The target is a transcriptional repressor from an Elusimicrobiota bacterium, and the binder is a nanobody; residue numbers simply count along each chain as shown.

Target sequence: MYKLELMENIKEILKSKGIKPTIQRIQIYKYLVEHRTHPDVETIYNDLVKEIPTISKTTIYNTLKEFVEKNLIFEIPLETKLCFNGYTQPHSHFICEQCGKIYDLNIEFSFAKRQKFDGHLVKKFCGIFKGICRECKKKGVRK

Starting binder: DVQLQASGGGSVQAGGSLRLSCVASQNMSGIILFGWYRQVPGSQRERVALILLGHSVLAGSVEGRFTISRDNAKNSIYLQMNNLKPEDSAVYYCRALTSRSYWGQGTQVTVSS

Modelled complex:
């Protein structure tokens, strides 16, 4: 069955990152893998509580922080909330200043492959672009 | 439905390298999980690598020598095999897992000592 096999492979990925693969951690990661919507904790909670009634926002938040620390997911800080993306490569984001939507951009920069900039050790590059998205442009929004 | 075409096998001396390719017949950007498996006659298929989005796990016997990758623009999954050993000789199969399991036809890898 696809669902069981996906969960077993997620278990192996979590182990490879040094994360003990509890059922709740597997389910939280599975949610991010299956939803490319850049959700915040509230969104994840509202969807997961339907399947896991005992799950808490605290558990989700702590789990997401561990996933970020272990480089399993990306954290996207917005002005008023913190969003998460299970897709880590190659990775830049476009944030629409009109509607707030976040888009994934698969743009590679040749300079982003460097491990050192100005004496700093670079462990990860994550580009953020801001502007007016294609959908807001269609509605005649000017900026 | 996904059709998978595996290629890149062949004969090579021990210590050599091969790159296996697996081309999907349709857009694979919605497919989360791929793997490479191998089988010698008389044995069960064993998984040598999986890739889930951009995160990979290799079997212990090939860790450090093999790398799995995916290129959505080319609808392709790759297995780079370096420092090949005679015990790596097998038929190699790629797999995509969605709501169903899809297998490529095998490609033979033969490593001579």
């Amino acid at each position: 069955m696809y669902k069981l096999e996906l969960m077993e492979n997620i278990k192996e990925i979590l182990k490879s990152k040094g994360i003990k693969p509890t059922i709740q951690r597997i389910q939280i990661y599975k949610y991010l893998v299956e939803h490319r919507t850049h959700p915040d904790v509230e969104t994840i909670y509202n969807d997961l509580v339907k399947e896991i009634p005992t799950i808490s926002k605290t558990t989700i938040y702590n789990t997401l922080k561990e996933f970020v620390e272990k480089n399993l997911i990306f954290e996207i800080p917005l002005e008023t909330k913190l969003c998460f993306n299970g897709y880590t490569q190659p990775h830049s984001h476009f944030i629409c200043e009109q509607c707030g939507k976040i888009y994934d951009l698969n743009i590679e920069f040749s300079f982003a492959k460097r491990q050192k900039f100005d004496g700093h050790l670079v462990k990860k590059f994550c580009g953020i672009f801001k502007g007016i998205c294609r959908e807001c442009k269609k509605k005649g929004v000017r900026k | 439905d996904v059709q998978l075409q595996a290629s890149g096998g062949g004969s090579v001396q021990a210590g050599g390298s091969l790159r296996l390719s697996c081309v999907a017949s349709q857009n694979m950007s919605g497919i989360i999980l791929f793997g490479w498996y191998r089988q010698v006659p008389g044995s069960q298929r064993e998984r040598v690598a999986l890739i889930l989005l951009g995160h990979s796990v290799l079997a212990g016997s090939v860790e450090g020598r093999f790398t799995i990758s995916r290129d959505n623009a080319k609808n392709s999954i790759y297995l780079q095999m370096n420092n090949l050993k005679p015990e790596d000789s097998a038929v190699y199969y790629c797999r995509a897992l969605t709501s169903r399991s899809y297998w490529g036809q095998g490609t033979q890898v033969t490593v001579s000592s």

Whether a design binds well or badly is, throughout, a judgement drawn from a computed prediction of its interface; the structures are modelled too, and nothing here was measured.

### Design 1: T98M

The first replacement sat in CDR3, where the binder's Thr98 made only slight contact with the target's Tyr2. Methionine swapped a small polar side chain for a longer, greasier one.

T98M appeared detrimental to binding in the prediction, by a clear margin, and the parent stayed as it was. The model did not settle on a reliable placement for the changed binder, so there were no new contacts to read. With so little contact to begin with, the old interface doesn't explain the loss.

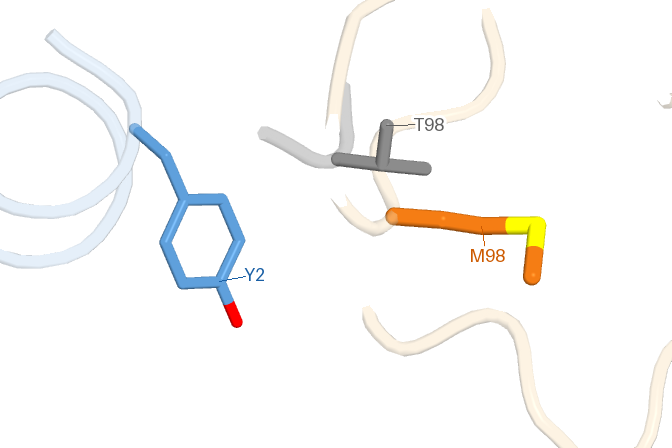
Close-up of T98M beside the target's Tyr2, with the old side chain in gray, the new one in orange and the target's residue in blue. Here and below, any dashes link polar atoms that lie close in one sampled model; only those that persist from model to model count as bonds in the text.

### Design 2: V57P

Val57, in CDR2, rested against the target's Glu12 and Ile13. Proline is also nonpolar, but its ring closes back onto the backbone and makes the chain more rigid.

Computationally, the binder carrying V57P bound far less favorably than the parent, and it was dropped. No trustworthy arrangement of the two proteins emerged. The likely reason is that proline's stiffness disturbed the loop, though without a dependable model that remains an inference.

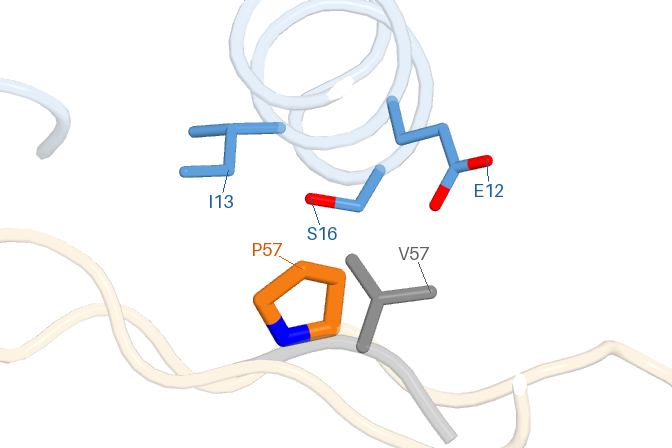
Close-up of V57P, with the target's Glu12, Ile13 and Ser16.

### Design 3: G54P

Gly54 lay in the same loop, just grazing the target's Gln89. Glycine has no side chain and is the most flexible residue; proline is among the most rigid.

The entry for G54P against the target was a predicted regression from the parent, and a large one. The parent was kept. Again the model gave no dependable placement. Lost flexibility may be to blame, and proline also brought no polar side-chain group to a spot close to the polar Gln89.

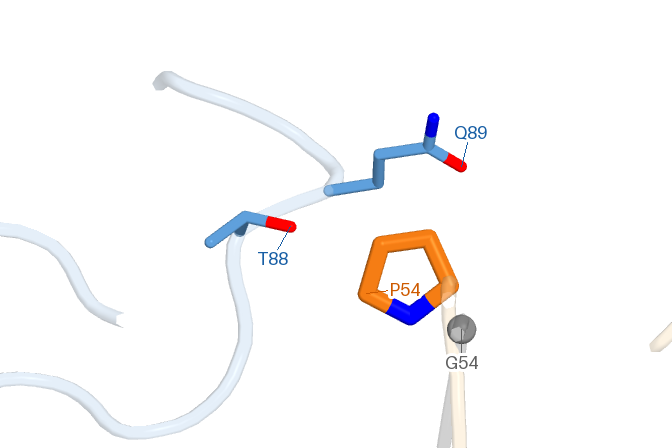
Close-up of G54P, with the target's Thr88 and Gln89.

### Design 4: H55M

His55 was one of the busier CDR2 residues. It packed against the target's Ile13, Lys17 and Leu72, and its side chain hydrogen-bonded to Thr88 and to the backbone of Leu72. Methionine could still pack, but it is a poor hydrogen-bonding residue.

H55M appeared detrimental to binding, according to the prediction, and the parent was unchanged. The modelled pose was too uncertain to show what replaced the old contacts. Losing the hydrogen bonds is a reasonable explanation for the drop.

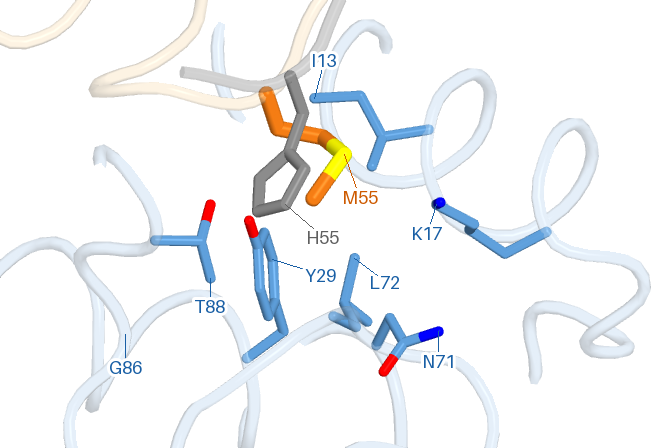
Close-up of H55M, with the target's Ile13, Lys17, Tyr29, Asn71, Leu72, Gly86 and Thr88.

### Design 5: L52H

Leu52, also in CDR2, packed against the target's Asn9, Ile10, Ile13 and Tyr29. Histidine put a polar ring into this largely greasy setting.

Computationally, the binder carrying L52H bound much less favorably than the parent, which therefore stood. No reliable pose came out of the modelling. The probable cause is polarity: histidine is a weaker partner than leucine for a surface that includes two isoleucines.

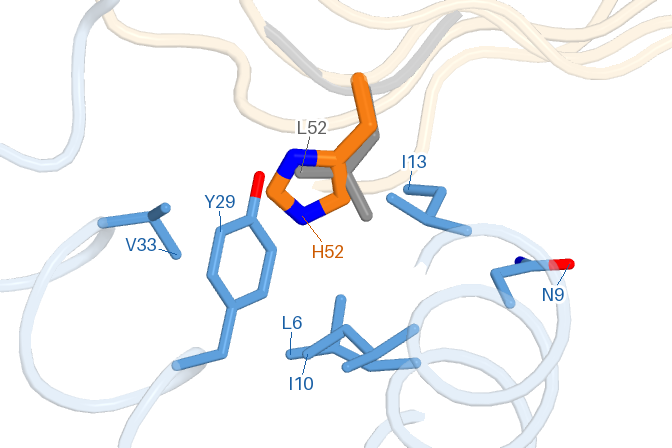
Close-up of L52H, with the target's Leu6, Asn9, Ile10, Ile13, Tyr29 and Val33.

### Design 6: H55D

This replacement returned to His55, with its packing on the target's Ile13, Lys17 and Leu72 and its hydrogen bonds to Thr88 and the Leu72 backbone. Aspartate is shorter and negatively charged, so the nearby Lys17 might seem to invite it.

The entry for H55D was nonetheless a predicted regression from the parent, and it was not carried forward. The binder's placement was once more unreliable. Aspartate has less nonpolar surface than histidine to set against Ile13 and Leu72, which may have outweighed any attraction to the lysine.

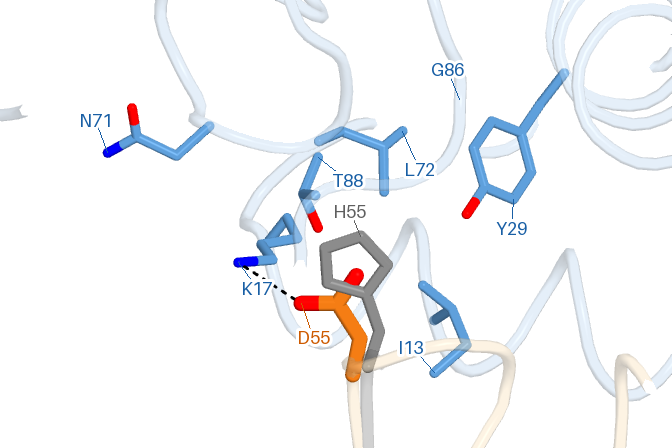
Close-up of H55D, with the target's Ile13, Lys17, Tyr29, Asn71, Leu72, Gly86 and Thr88.

### Design 7: S56A

Ser56 made only a glancing contact with the target's Ile13. Changing it to alanine removed a single hydroxyl group, about as small an edit as there is.

S56A appeared strongly detrimental to binding in the prediction, and the parent remained in place. The model offered no dependable pose, and the slight original contact doesn't account for so large a fall.

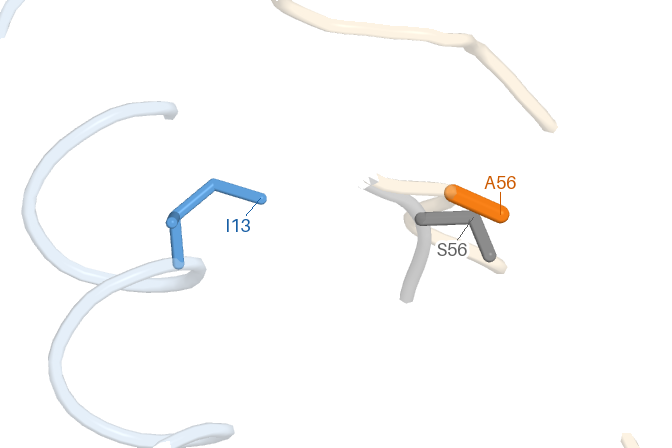
Close-up of S56A, with the target's Ile13.

### Design 8: G54D

Here Gly54, which just grazed the target's Gln89, became aspartate, gaining a short, negatively charged side chain.

Computationally, the binder carrying G54D bound far more favorably than the parent, and it became the new parent. Asp54 packed against the target's Tyr87, and its side chain hydrogen-bonded to Thr88 and to the backbone of Thr88 and Gln89. Nearby, the binder's Ile32 gained contact with Glu34 and its Leu53 with Gly86. The likely reason is that aspartate supplied hydrogen-bonding groups where glycine had no side chain at all.

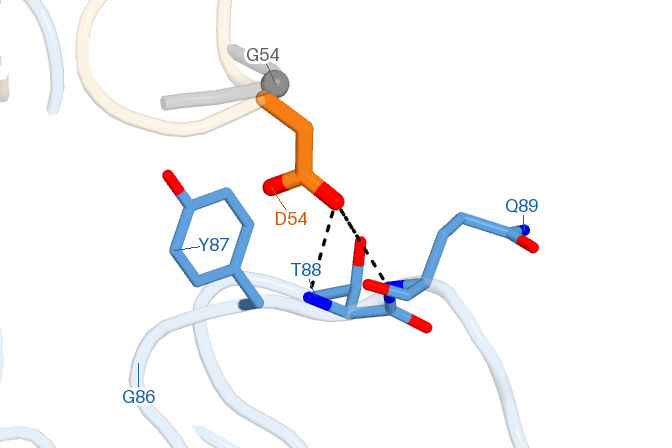
Close-up of G54D, with the target's Gly86, Tyr87, Thr88 and Gln89.

### Design 9: V57A

With Asp54 in place, Val57 touched the target's Glu12, Ile13 and Ser16 only lightly. Alanine kept the nonpolar character but trimmed the side chain.

The entry for V57A was a predicted regression from the parent, which was retained. Ala57 kept the same light contacts, but changes appeared elsewhere: the binder's Arg47 lost its salt bridge with Glu12, Ser29 lost a backbone hydrogen bond to Arg36, and Ile32 lost its contact with Glu34. Leu50 gained packing on Ile13. The smaller side chain may have supported the surrounding interface less well.

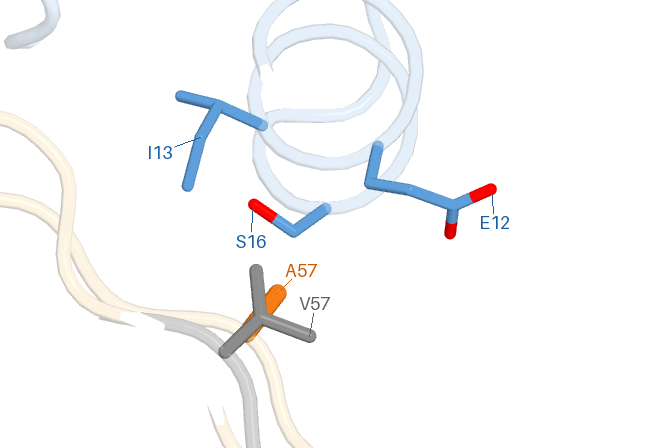
Close-up of V57A, with the target's Glu12, Ile13 and Ser16.

### Design 10: H55N

In the current parent, His55 still packed on the target's Ile13, Lys17 and Leu72 and hydrogen-bonded to the Leu72 backbone. Asparagine is smaller, polar and uncharged.

H55N appeared inconsequential for binding in the prediction, so the parent was kept. Asn55 packed only on Ile13, but it held the hydrogen bond to the Leu72 backbone and added one to Tyr29. Elsewhere, the binder's Asp54 packed on Thr88 and its Asn72 hydrogen-bonded to Tyr87. Hydrogen bonding probably made up for the lost packing.

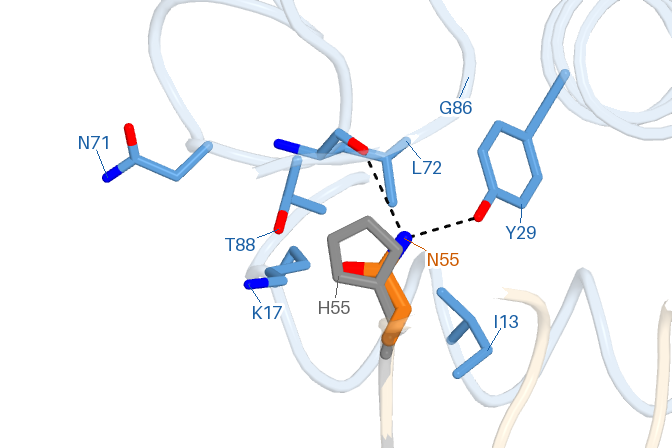
Close-up of H55N, with the target's Ile13, Lys17, Tyr29, Asn71, Leu72, Gly86 and Thr88.

### Design 11: R95H

Arg95, in CDR3, formed a salt bridge with the target's Glu5. Histidine is shorter and only partly charged at neutral pH.

Computationally, the binder carrying R95H bound less favorably than the parent, and the arginine stayed. His95 made only faint contact with Glu5. The binder's Ser101 picked up a hydrogen bond to Glu5, while Leu50 and Leu97 gained packing on Ile13 and Leu6, but Ser29 lost its hydrogen bond to Arg36. The weaker positive charge facing Glu5 is the likeliest cause.

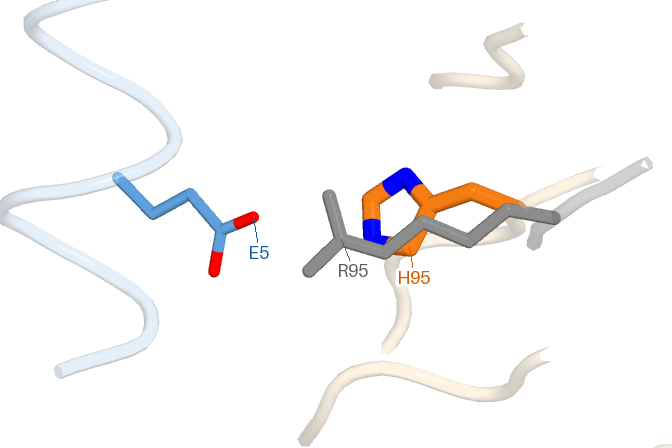
Close-up of R95H, with the target's Glu5.

### Design 12: L33I

Leu33, in CDR1, packed against the target's Leu6 and Asn9. Isoleucine has the same atoms in a different arrangement, with its branch closer to the backbone.

The entry for L33I was a predicted improvement on the parent, and it was carried forward alongside Asp54. Ile33 packed on the same two residues, while the binder's Arg47 lost a hydrogen bond to Asn9. The listed contacts therefore don't explain the gain; a better fit of the new shape is possible, but unproven.

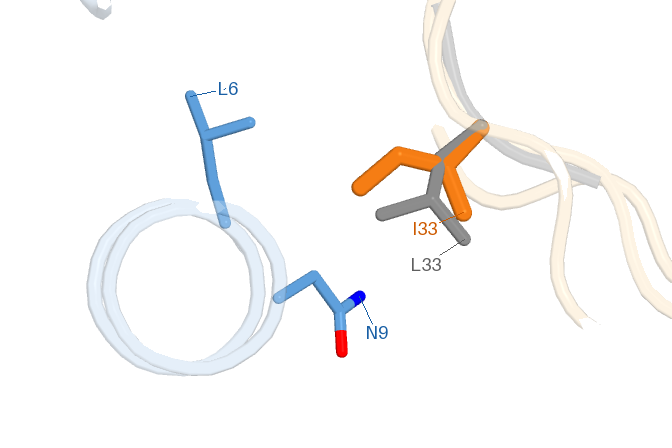
Close-up of L33I, with the target's Leu6 and Asn9.

### Design 13: I33F

Next the new Ile33, packed on the target's Leu6 and Asn9, was exchanged for phenylalanine, which is larger, flat and aromatic.

I33F appeared detrimental to binding, as predicted, and Ile33 was kept. Phe33 touched Asn9 but no longer Leu6, and the binder's Leu52 lost its packing on Ile10 and Ile13. Arg47 regained its hydrogen bond to Asn9. The bulkier ring probably disturbed the neighboring nonpolar contacts.

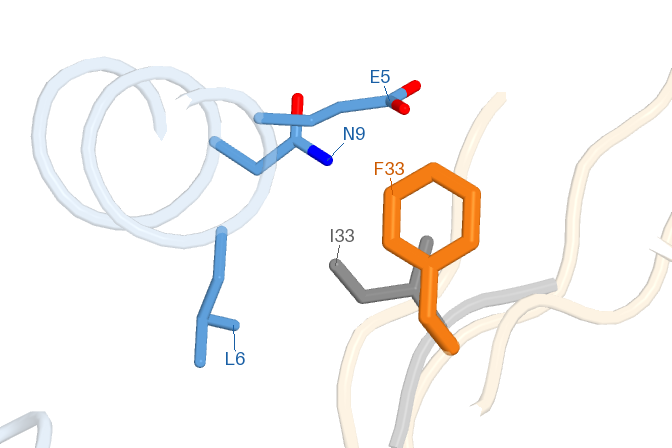
Close-up of I33F, with the target's Glu5, Leu6 and Asn9.

### Design 14: L52I

In this parent, Leu52 packed on the target's Asn9, Ile10, Ile13, Tyr29 and Val33. Isoleucine kept the size and greasiness and changed only the shape.

Computationally, the binder carrying L52I bound far less favorably than the parent, which was left unaltered. Ile52 kept every contact but the one with Tyr29, while the binder's Ile33 lost its packing on Asn9 and Arg47 gained a hydrogen bond there. Since polarity barely changed, side-chain shape is the likely issue.

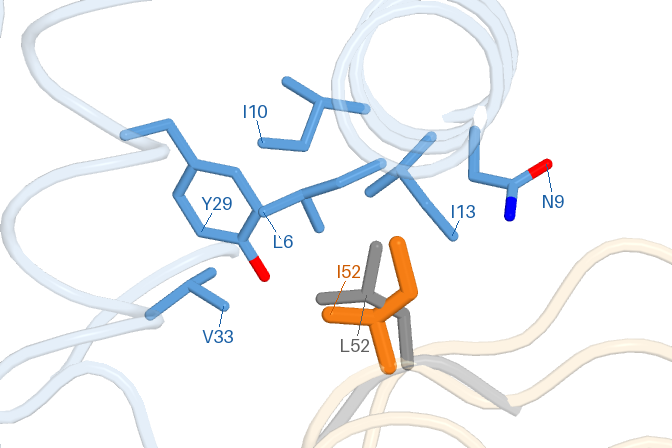
Close-up of L52I, with the target's Leu6, Asn9, Ile10, Ile13, Tyr29 and Val33.

### Design 15: V57A

This replacement had been tried before Ile33 arrived. Now Val57 packed on the target's Glu12, and alanine again shortened it.

The entry for V57A was a predicted regression from the parent, this time a large one, and valine stayed. Ala57 still packed on Glu12, but the salt bridge between the binder's Arg47 and Glu12 was lost again. Arg47 instead hydrogen-bonded to Asn9, Leu50 packed on Ile13 and Asp54 on Thr88. As before, the smaller side chain may have left the surrounding contacts less well supported.

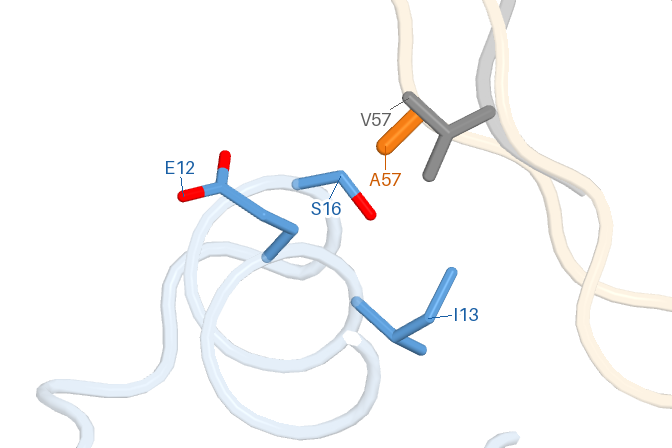
Close-up of V57A in the later parent, with the target's Glu12, Ile13 and Ser16.

### The best design and what this target wants

The best design overall carried G54D and L33I. It was predicted to bind far better than the starting binder, though confidence in its modelled interface was only moderate.

Final binder: DVQLQASGGGSVQAGGSLRLSCVASQNMSGIIIFGWYRQVPGSQRERVALILLDHSVLAGSVEGRFTISRDNAKNSIYLQMNNLKPEDSAVYYCRALTSRSYWGQGTQVTVSS

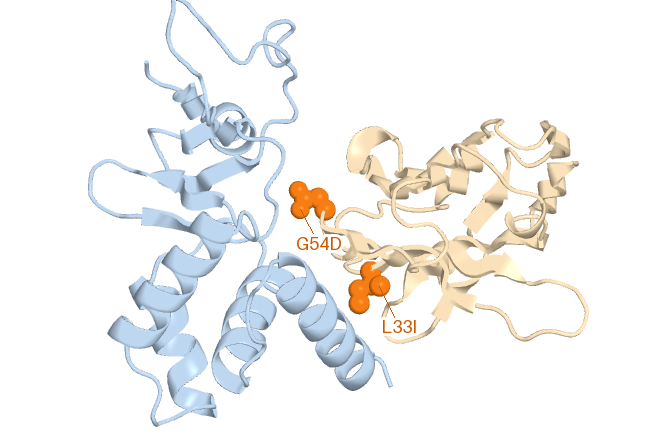
The whole final complex, with the target in pale blue, the binder in pale orange, and the side chains that differ from the start as orange spheres.

The predictions favor a nonpolar center with polar and charged contacts around it. At the center, position 52 wants leucine specifically: both polar histidine and similarly greasy isoleucine were predicted to be far worse. Position 33 favors isoleucine over leucine, and phenylalanine seems too bulky. Position 57 favors valine; alanine lost ground in both parents, and proline did badly in the original one.

Around that center, aspartate at position 54 suits the polar stretch at the target's Thr88 and Gln89. Position 55 accepts histidine or asparagine about equally, both uncharged or mostly so and able to hydrogen-bond, whereas methionine and aspartate fell behind, though only in the original parent. Arginine at position 95 suits the target's Glu5. Arg47 pairs with Glu12 in the final model, but it was never varied, so its importance is only suggested.

What to avoid, on these predictions, is proline at positions 54 and 57, a polar residue at 52, and a weakened positive charge at 95. Light contact is no guarantee of freedom either: T98M and S56A were both predicted to hurt, for reasons the contacts leave open.